# Side chains at the interface of a minibinder and a DUF4364 protein

## The sequences and the site

The target is a DUF4364 domain-containing protein from Eubacteriales: MAEAFTAGVKPGGLTDDTQIRILLCYLVKTAGSLTRDTLQGALLQEQLVNYFEFADALADVEKQQLVTKEEDGRYSITEKGSTVADTLALDLPRTVRESAIRAVMQIQSWRHKAAMNRAHVEEKDGSYTVWCAIGDLGSDVFRLQLAMPDKLTAETIKNNFTAHGSEIYSKVMDMLTQPSTEEDRPPVALL

The starting design is a minibinder of 85 residues: MSPAARREYERLDRAFERALERMRREGISHQAATDAVYDRIMRLFDLVDPTDREIRLLSRIYASFYEGDFDRARRYLDQLGEAVA

Computed backbone of the complex, before any changes:
């Protein structure tokens, strides 16, 4: 039983059940409202706990009302949990606290980007149009409309944009925001 | 107060305001601006040993920024400036 709880935890990770619970309170208080997937990803990516330790600890802090699960599935800190974090965070190694917060922020950035990439295929009169968009602040900040002769190509574009739209957008913006150069001017031979 | 922490705060402050200006004037996306602020925050973690209060403020600056509440993000950044002064 105890050996299974330490499997997959690197040297210097957390093996004390109390420390794991304090860490969860610290993360939810520090980063604000967090999903289970973000908490899980942060702790497992940094190898601070194994999956079973994570699952048990999260269930326990919710049962003890140290965190509360909102209707949207996010966890928020309670007053009791905030007190635990404030008074007991120094019981955690500094490197553990810092690593966990960095991982939370990194995962939030990734998940936020992935959720904003939308695409669909529209068929009209035997033609296909791929509509791609990146949403931001309740509106679209980037849109592609691509006319395609066949459905298979249209579906490929849709899938690639859903998976890689943020990277595509970044590359497009890099090209569009480059300063103008002499190469951008009409050939001198026309003067 | 660490001169290194003050210097990195000033760099974050400039990056924050530049990101907002680029959204308004250059039309970069909110996500691109958030990435720039994120990158500067992560460098601060690498170069300075922040206190737990500073870590909380950095996390809340980031969260407020990506939520689009730039006034709240500015207020947290000001609090960070006070903490490192």

The site on the target is mostly helical, with a few strand and loop residues. It mixes nonpolar side chains (I101, M105, L137) with basic ones (R94, R97, R102, K113), acidic ones (E98, D136) and other hydrogen-bonding groups (Y26, T30, S109, H112). Every structure and outcome described here is computed, not measured.

Each step makes one or two replacements in the reference, meaning the best design so far. The first reference is the starting design, which cannot be placed reliably on the target.

## Binder helices 2 and 3 and their flanks

Step 1. Binder D52 lies in helix 3 and G68 in a loop, and neither has assignable contacts. Is the interaction with the target likely to be reinforced by D52S and G68S?

Prediction: No, it is likely undermined. The pair removes a charge and a flexible glycine, but the variant has no dependable placement that would show which change matters.

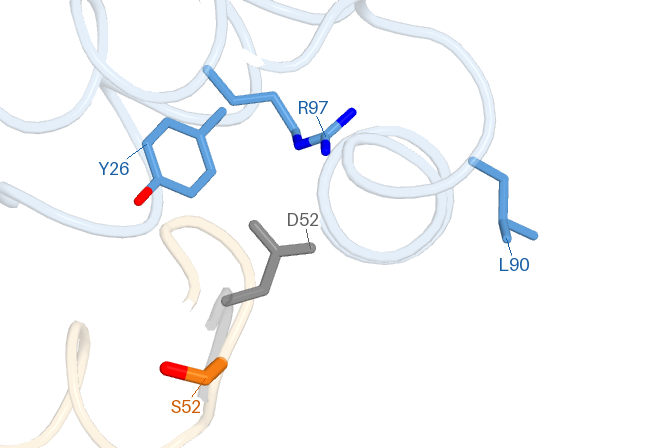
D52S is shown with the old side chain in gray, the new one in orange, and target Y26, L90 and R97 in blue. The close-ups each come from a single predicted structure, whose polar contacts are dashed; some don't hold up in repeat predictions, and the text doesn't count them.

Step 2. Binder R60 and Y62 sit in helix 3, their partners unknown. Do R60S and Y62V disrupt the binder's association with the target?

Prediction: Yes, association is expected to suffer. Both side chains shrink, which might cost useful surface, though the binding geometry remains too uncertain to tell.

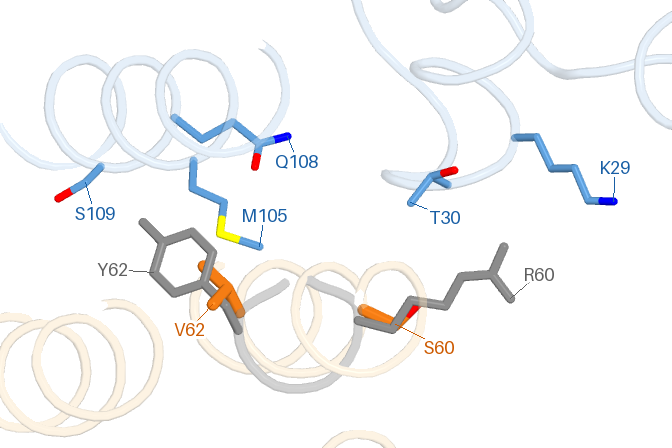
Y62V and R60S appear with target K29, T30, M105, Q108 and S109.

Step 3. Binder F45, in helix 2, has no established partner. Is the F45M variant better, worse or the same as the reference for binding the target?

Prediction: About the same, as modelled. Exchanging a ring for a flexible nonpolar chain leaves the placement unresolved, and F45 stays.

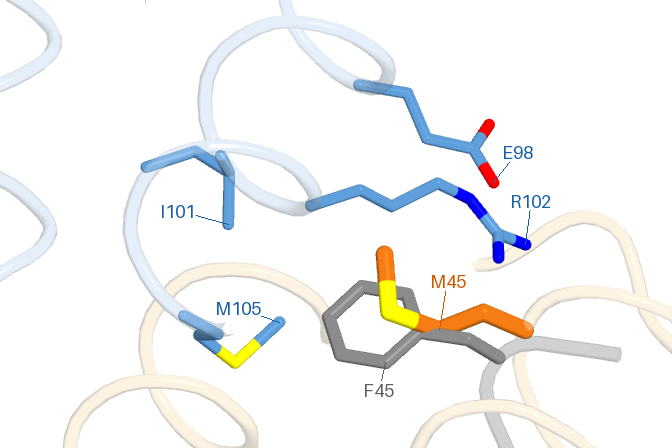
F45M is drawn with target E98, I101, R102 and M105.

Step 4. Suppose A63M were introduced into binder helix 3, where the alanine has no known contact. What would happen to binding?

Prediction: Probably little change. M63 rests against target A31, but this small nonpolar contact apparently adds too little, and the replacement is not kept.

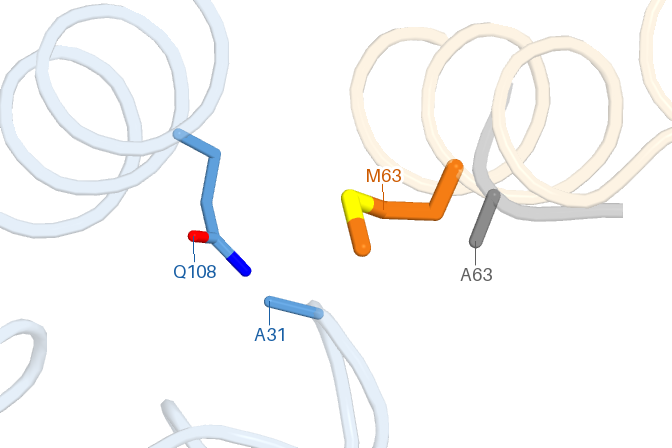
A63M is shown with target A31 and Q108.

Step 5. Binder M42 in helix 2 and D49 in the following loop have no defined partners. Does the variant with M42L and D49F enhance binding?

Prediction: No, it reduces predicted binding. One side chain becomes branched and the other aromatic, but no trustworthy contacts emerge to explain the loss.

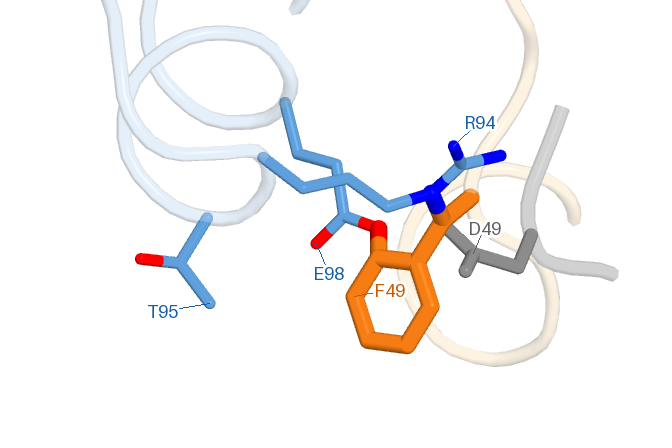
D49F appears with target R94, T95 and E98.

Step 6. Contacts are also undetermined for binder loop residue T51 and for Y62. Is the effect of T51F with Y62F on affinity enhancing, neutral or detrimental?

Prediction: Roughly neutral for computed affinity. Adding a ring at 51 and removing the hydroxyl at 62 does not settle the placement. The starting design remains the reference.

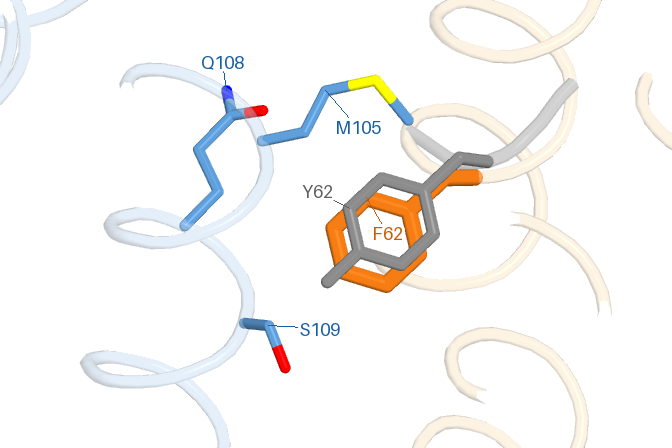
Y62F is drawn with target M105, Q108 and S109.

## The binder's loops and neighboring helical positions

Step 7. Binder G27 lies in a loop and, like D52, has no identifiable partner. Is the interaction likely to be reinforced by G27L and D52W?

Prediction: No, it is likely undermined. The bulky replacements may be hard to accommodate, but the complex is too uncertain to show a cause.

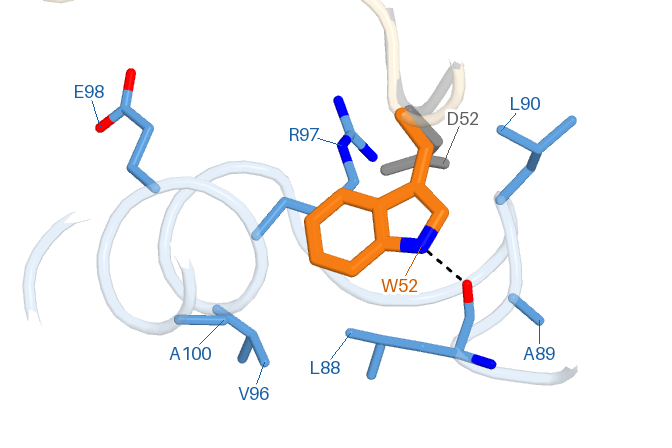
D52W is shown with the old binder laid onto the new pose, near target L90, V96, R97 and E98.

Step 8. Binder loop residues D49 and G68 have no assignable contacts. Do D49R and G68A disrupt association with the target?

Prediction: No, modelled association is strongly promoted, and this variant becomes the reference. The binder now has a defined position. R49 makes a backbone hydrogen bond with target R94, although their positive charges lie close together, and A68 grazes target L137.

Reversing the charge at 49 may suit the nearby target E98, while alanine may steady its loop by allowing fewer backbone shapes than glycine. The replacements arrive together, so neither can take sole credit.

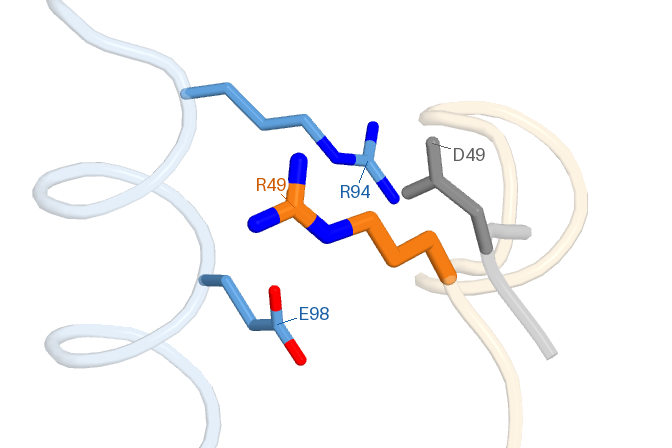
D49R appears with target R94 and E98.

Step 9. Binder Q31 in helix 2 lies against target H112 and S166 and hydrogen-bonds to target N117. Binder Y66 in helix 3 also meets H112. Is the variant with Q31H and Y66F better, worse or the same as the reference?

Prediction: Far worse in computed binding, and the binder loses its defined position. Histidine may not reproduce glutamine's hydrogen-bonding geometry, or the tyrosine hydroxyl may matter. This pair cannot distinguish the two.

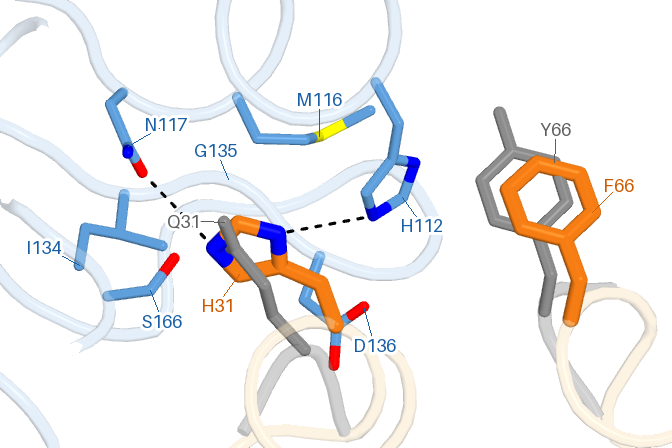
Q31H and Y66F are drawn with target residues including H112, M116, N117, D136 and S166.

Step 10. Binder F45 nestles among target E98, I101, R102 and M105, while A68 only brushes target L137. Suppose F45D and A68G were introduced. What would happen to binding?

Prediction: It would probably weaken greatly, and no reliable placement survives. Aspartate puts a short, charged group where a ring covered nonpolar atoms, beside the acidic target E98. That is a plausible cause, but the return to glycine at 68 may contribute.

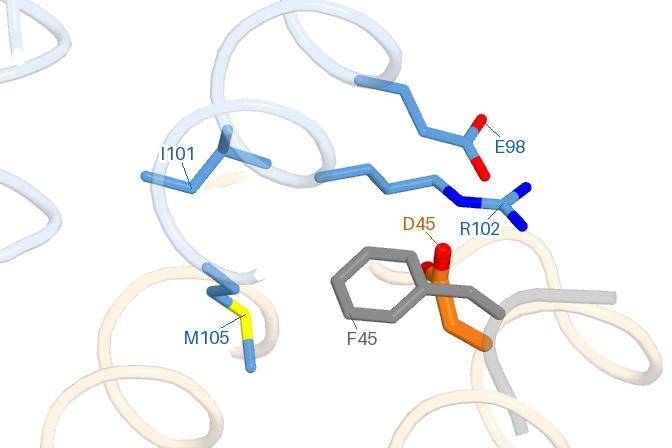
F45D is shown with the variant laid onto the earlier design's pose, beside target E98, I101, R102 and M105.

Step 11. Binder R49 has its backbone hydrogen bond with target R94. Binder D52 hydrogen-bonds to target Y26 and forms a salt bridge with target R97. Does the variant with R49Q and D52L enhance binding?

Prediction: No, expected binding falls sharply, and the binder's position becomes uncertain. Leucine can make neither of the aspartate's polar interactions, and glutamine removes the charge at 49. Either loss, or both, could be responsible.

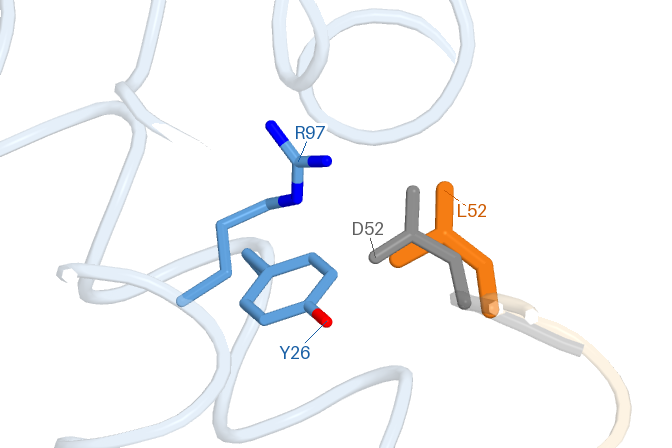
D52L appears with target Y26 and R97.

## Polar contacts at target T30 and R102

Step 12. Binder R56 in helix 3 leans on target T30. Is the effect of R56N on affinity enhancing, neutral or detrimental?

Prediction: Detrimental to predicted affinity. N56 still touches T30 and adds a hydrogen bond to it, and binder S29 gains contact with target D136. However, binder R60 loses its hydrogen bond to the T30 backbone, and binder F45 parts from target I101. The shorter side chain may shift the binder, so that its new bond comes at the expense of a neighbor's.

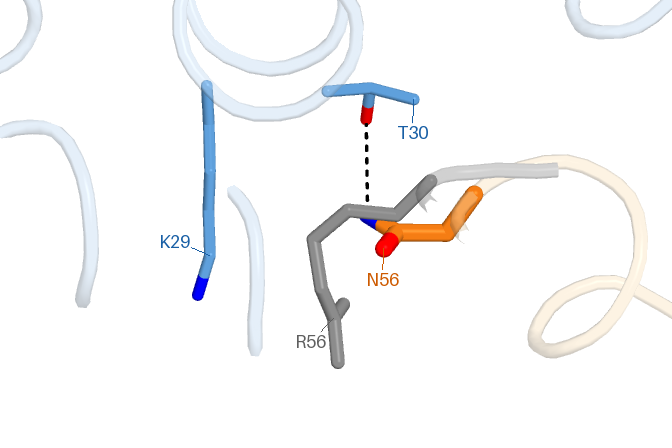
R56N is drawn with target K29 and T30.

Step 13. Binder D46 in helix 2 forms a salt bridge with target R102. Is the interaction likely to be reinforced by D46E?

Prediction: No, it is likely undermined. E46 holds no lasting contact with the target. Binder H30 gains packing and a hydrogen bond with target D136, while binder F45 loses target I101. Since the charge is unchanged, glutamate's extra methylene probably positions the carboxylate poorly for R102.

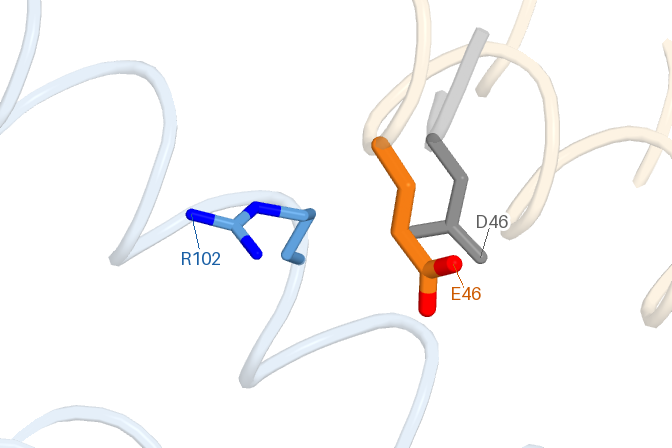
D46E is shown with target R102.

## The target's D136 region and helical face

Step 14. Binder loop residue S29 lightly touches target D136 and Y169. Binder Y62 lies against target M105 and S109 and hydrogen-bonds to the S109 backbone. Do S29I and Y62D disrupt association?

Prediction: Yes, modelled association is severely disrupted, leaving no dependable placement. Aspartate lacks the ring and reach of tyrosine, which could explain the loss, although isoleucine at 29 may also fit badly.

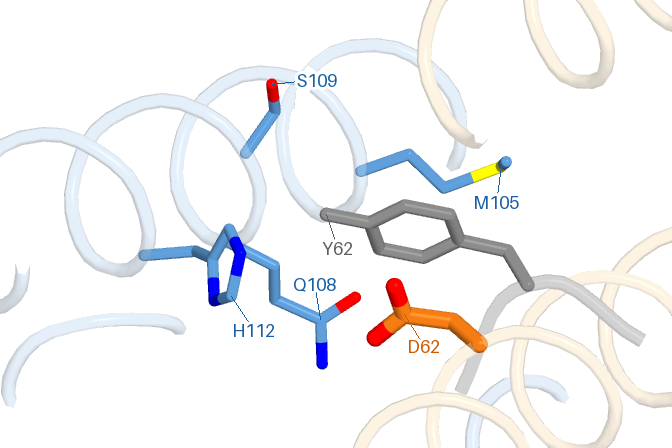
Y62D is shown with the variant laid onto the earlier design's pose, beside target M105, Q108, S109 and H112.

Step 15. Binder S29 makes only glancing contact with target D136 and Y169. Is the S29T variant better, worse or the same as the reference?

Prediction: Better in computed binding, and it becomes the reference. T29 sits more fully against both target residues. Threonine keeps the hydroxyl and adds a methyl group, which probably fills a small gap. Isoleucine was tried only alongside Y62D, so the tolerance for more bulk here is unknown.

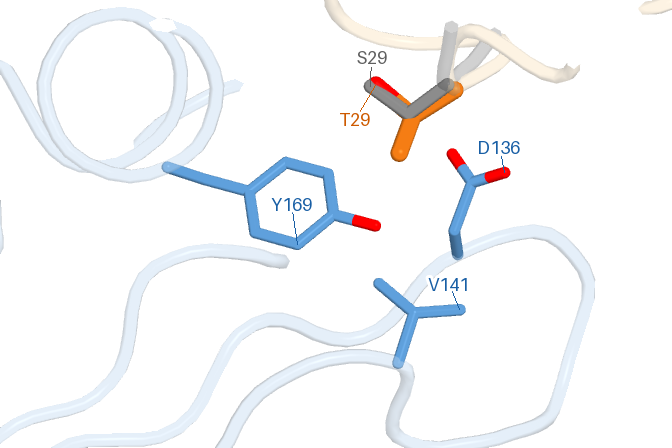
S29T appears with target D136, V141 and Y169.

Step 16. Binder Y38 in helix 2 covers target M105, Q106 and S109, and binder T51 skims target R94. Suppose Y38F and T51V were introduced. What would happen to binding?

Prediction: It would probably weaken greatly. F38 keeps M105 and S109 but loses Q106, and V51 has no persistent partner. Binder R49 loses its packing against target R94, and binder P50 loses its backbone hydrogen bond to that residue. Binder F45 gives up target E98 and gains contact with M105, while binder Y62 gains packing and a hydrogen bond with target H112.

Each replacement removes a hydroxyl. Together they appear to loosen the hold on Q106 and R94, but their shares cannot be separated.

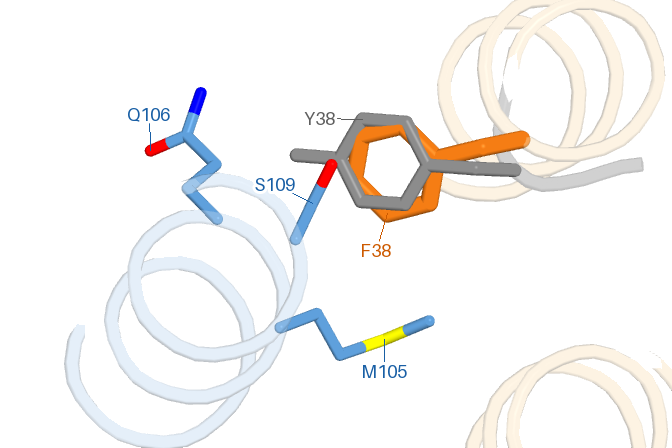
Y38F is drawn with target M105, Q106 and S109.

Step 17. Binder I55 in helix 3 contacts target I101. Does the I55M variant enhance binding?

Prediction: Yes, it enhances predicted binding and becomes the reference. M55 lies against target E98 instead. The longer, unbranched methionine may follow the carbon stem of that glutamate more easily, though the exchange of partners does not by itself explain the gain.

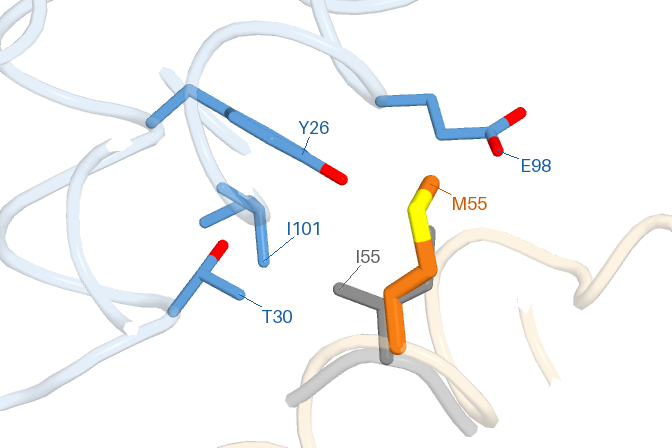
I55M is shown with target Y26, T30, E98 and I101.

## The interface as a whole

The best design overall carries S29T, D49R, I55M and G68A: MSPAARREYERLDRAFERALERMRREGITHQAATDAVYDRIMRLFDLVRPTDREMRLLSRIYASFYEADFDRARRYLDQLGEAVA

It is predicted to bind far better than the starting design, and its interface is modelled with confidence.

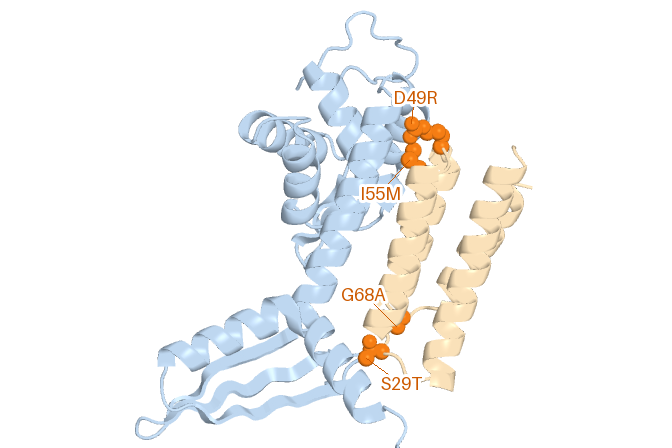
The whole final complex shows the target in pale blue, the binder in pale orange, and the side chains that differ from the start as orange spheres.

At the center, the predictions favor aromatic and nonpolar side chains. Binder Y38, I41, M42 and Y62 gather around target M105, binder F45 and M55 cover target E98, and binder Y66 meets target H112.

Around that center, they favor charges of the right sign and length. Binder D35 pairs with target K113, D46 with target R102, R49 with target E98, and D52 with target R97. Binder R49 and P50 make backbone hydrogen bonds with target R94, while the long arginines at 56 and 60 reach target T30. Near target D136, the favored arrangement has threonine at binder position 29, followed by the hydrogen-bonding H30 and Q31. Alanine at 68 is supported only in combination with R49.

The predictions argue against lengthening binder D46 to glutamate or shortening R56 to asparagine. Paired replacements, whose evidence is less specific, also discourage putting aspartate in place of the rings at 45 and 62, removing the charges at 49 and 52, stripping the hydroxyls from Y38 and T51, and combining Q31H with Y66F.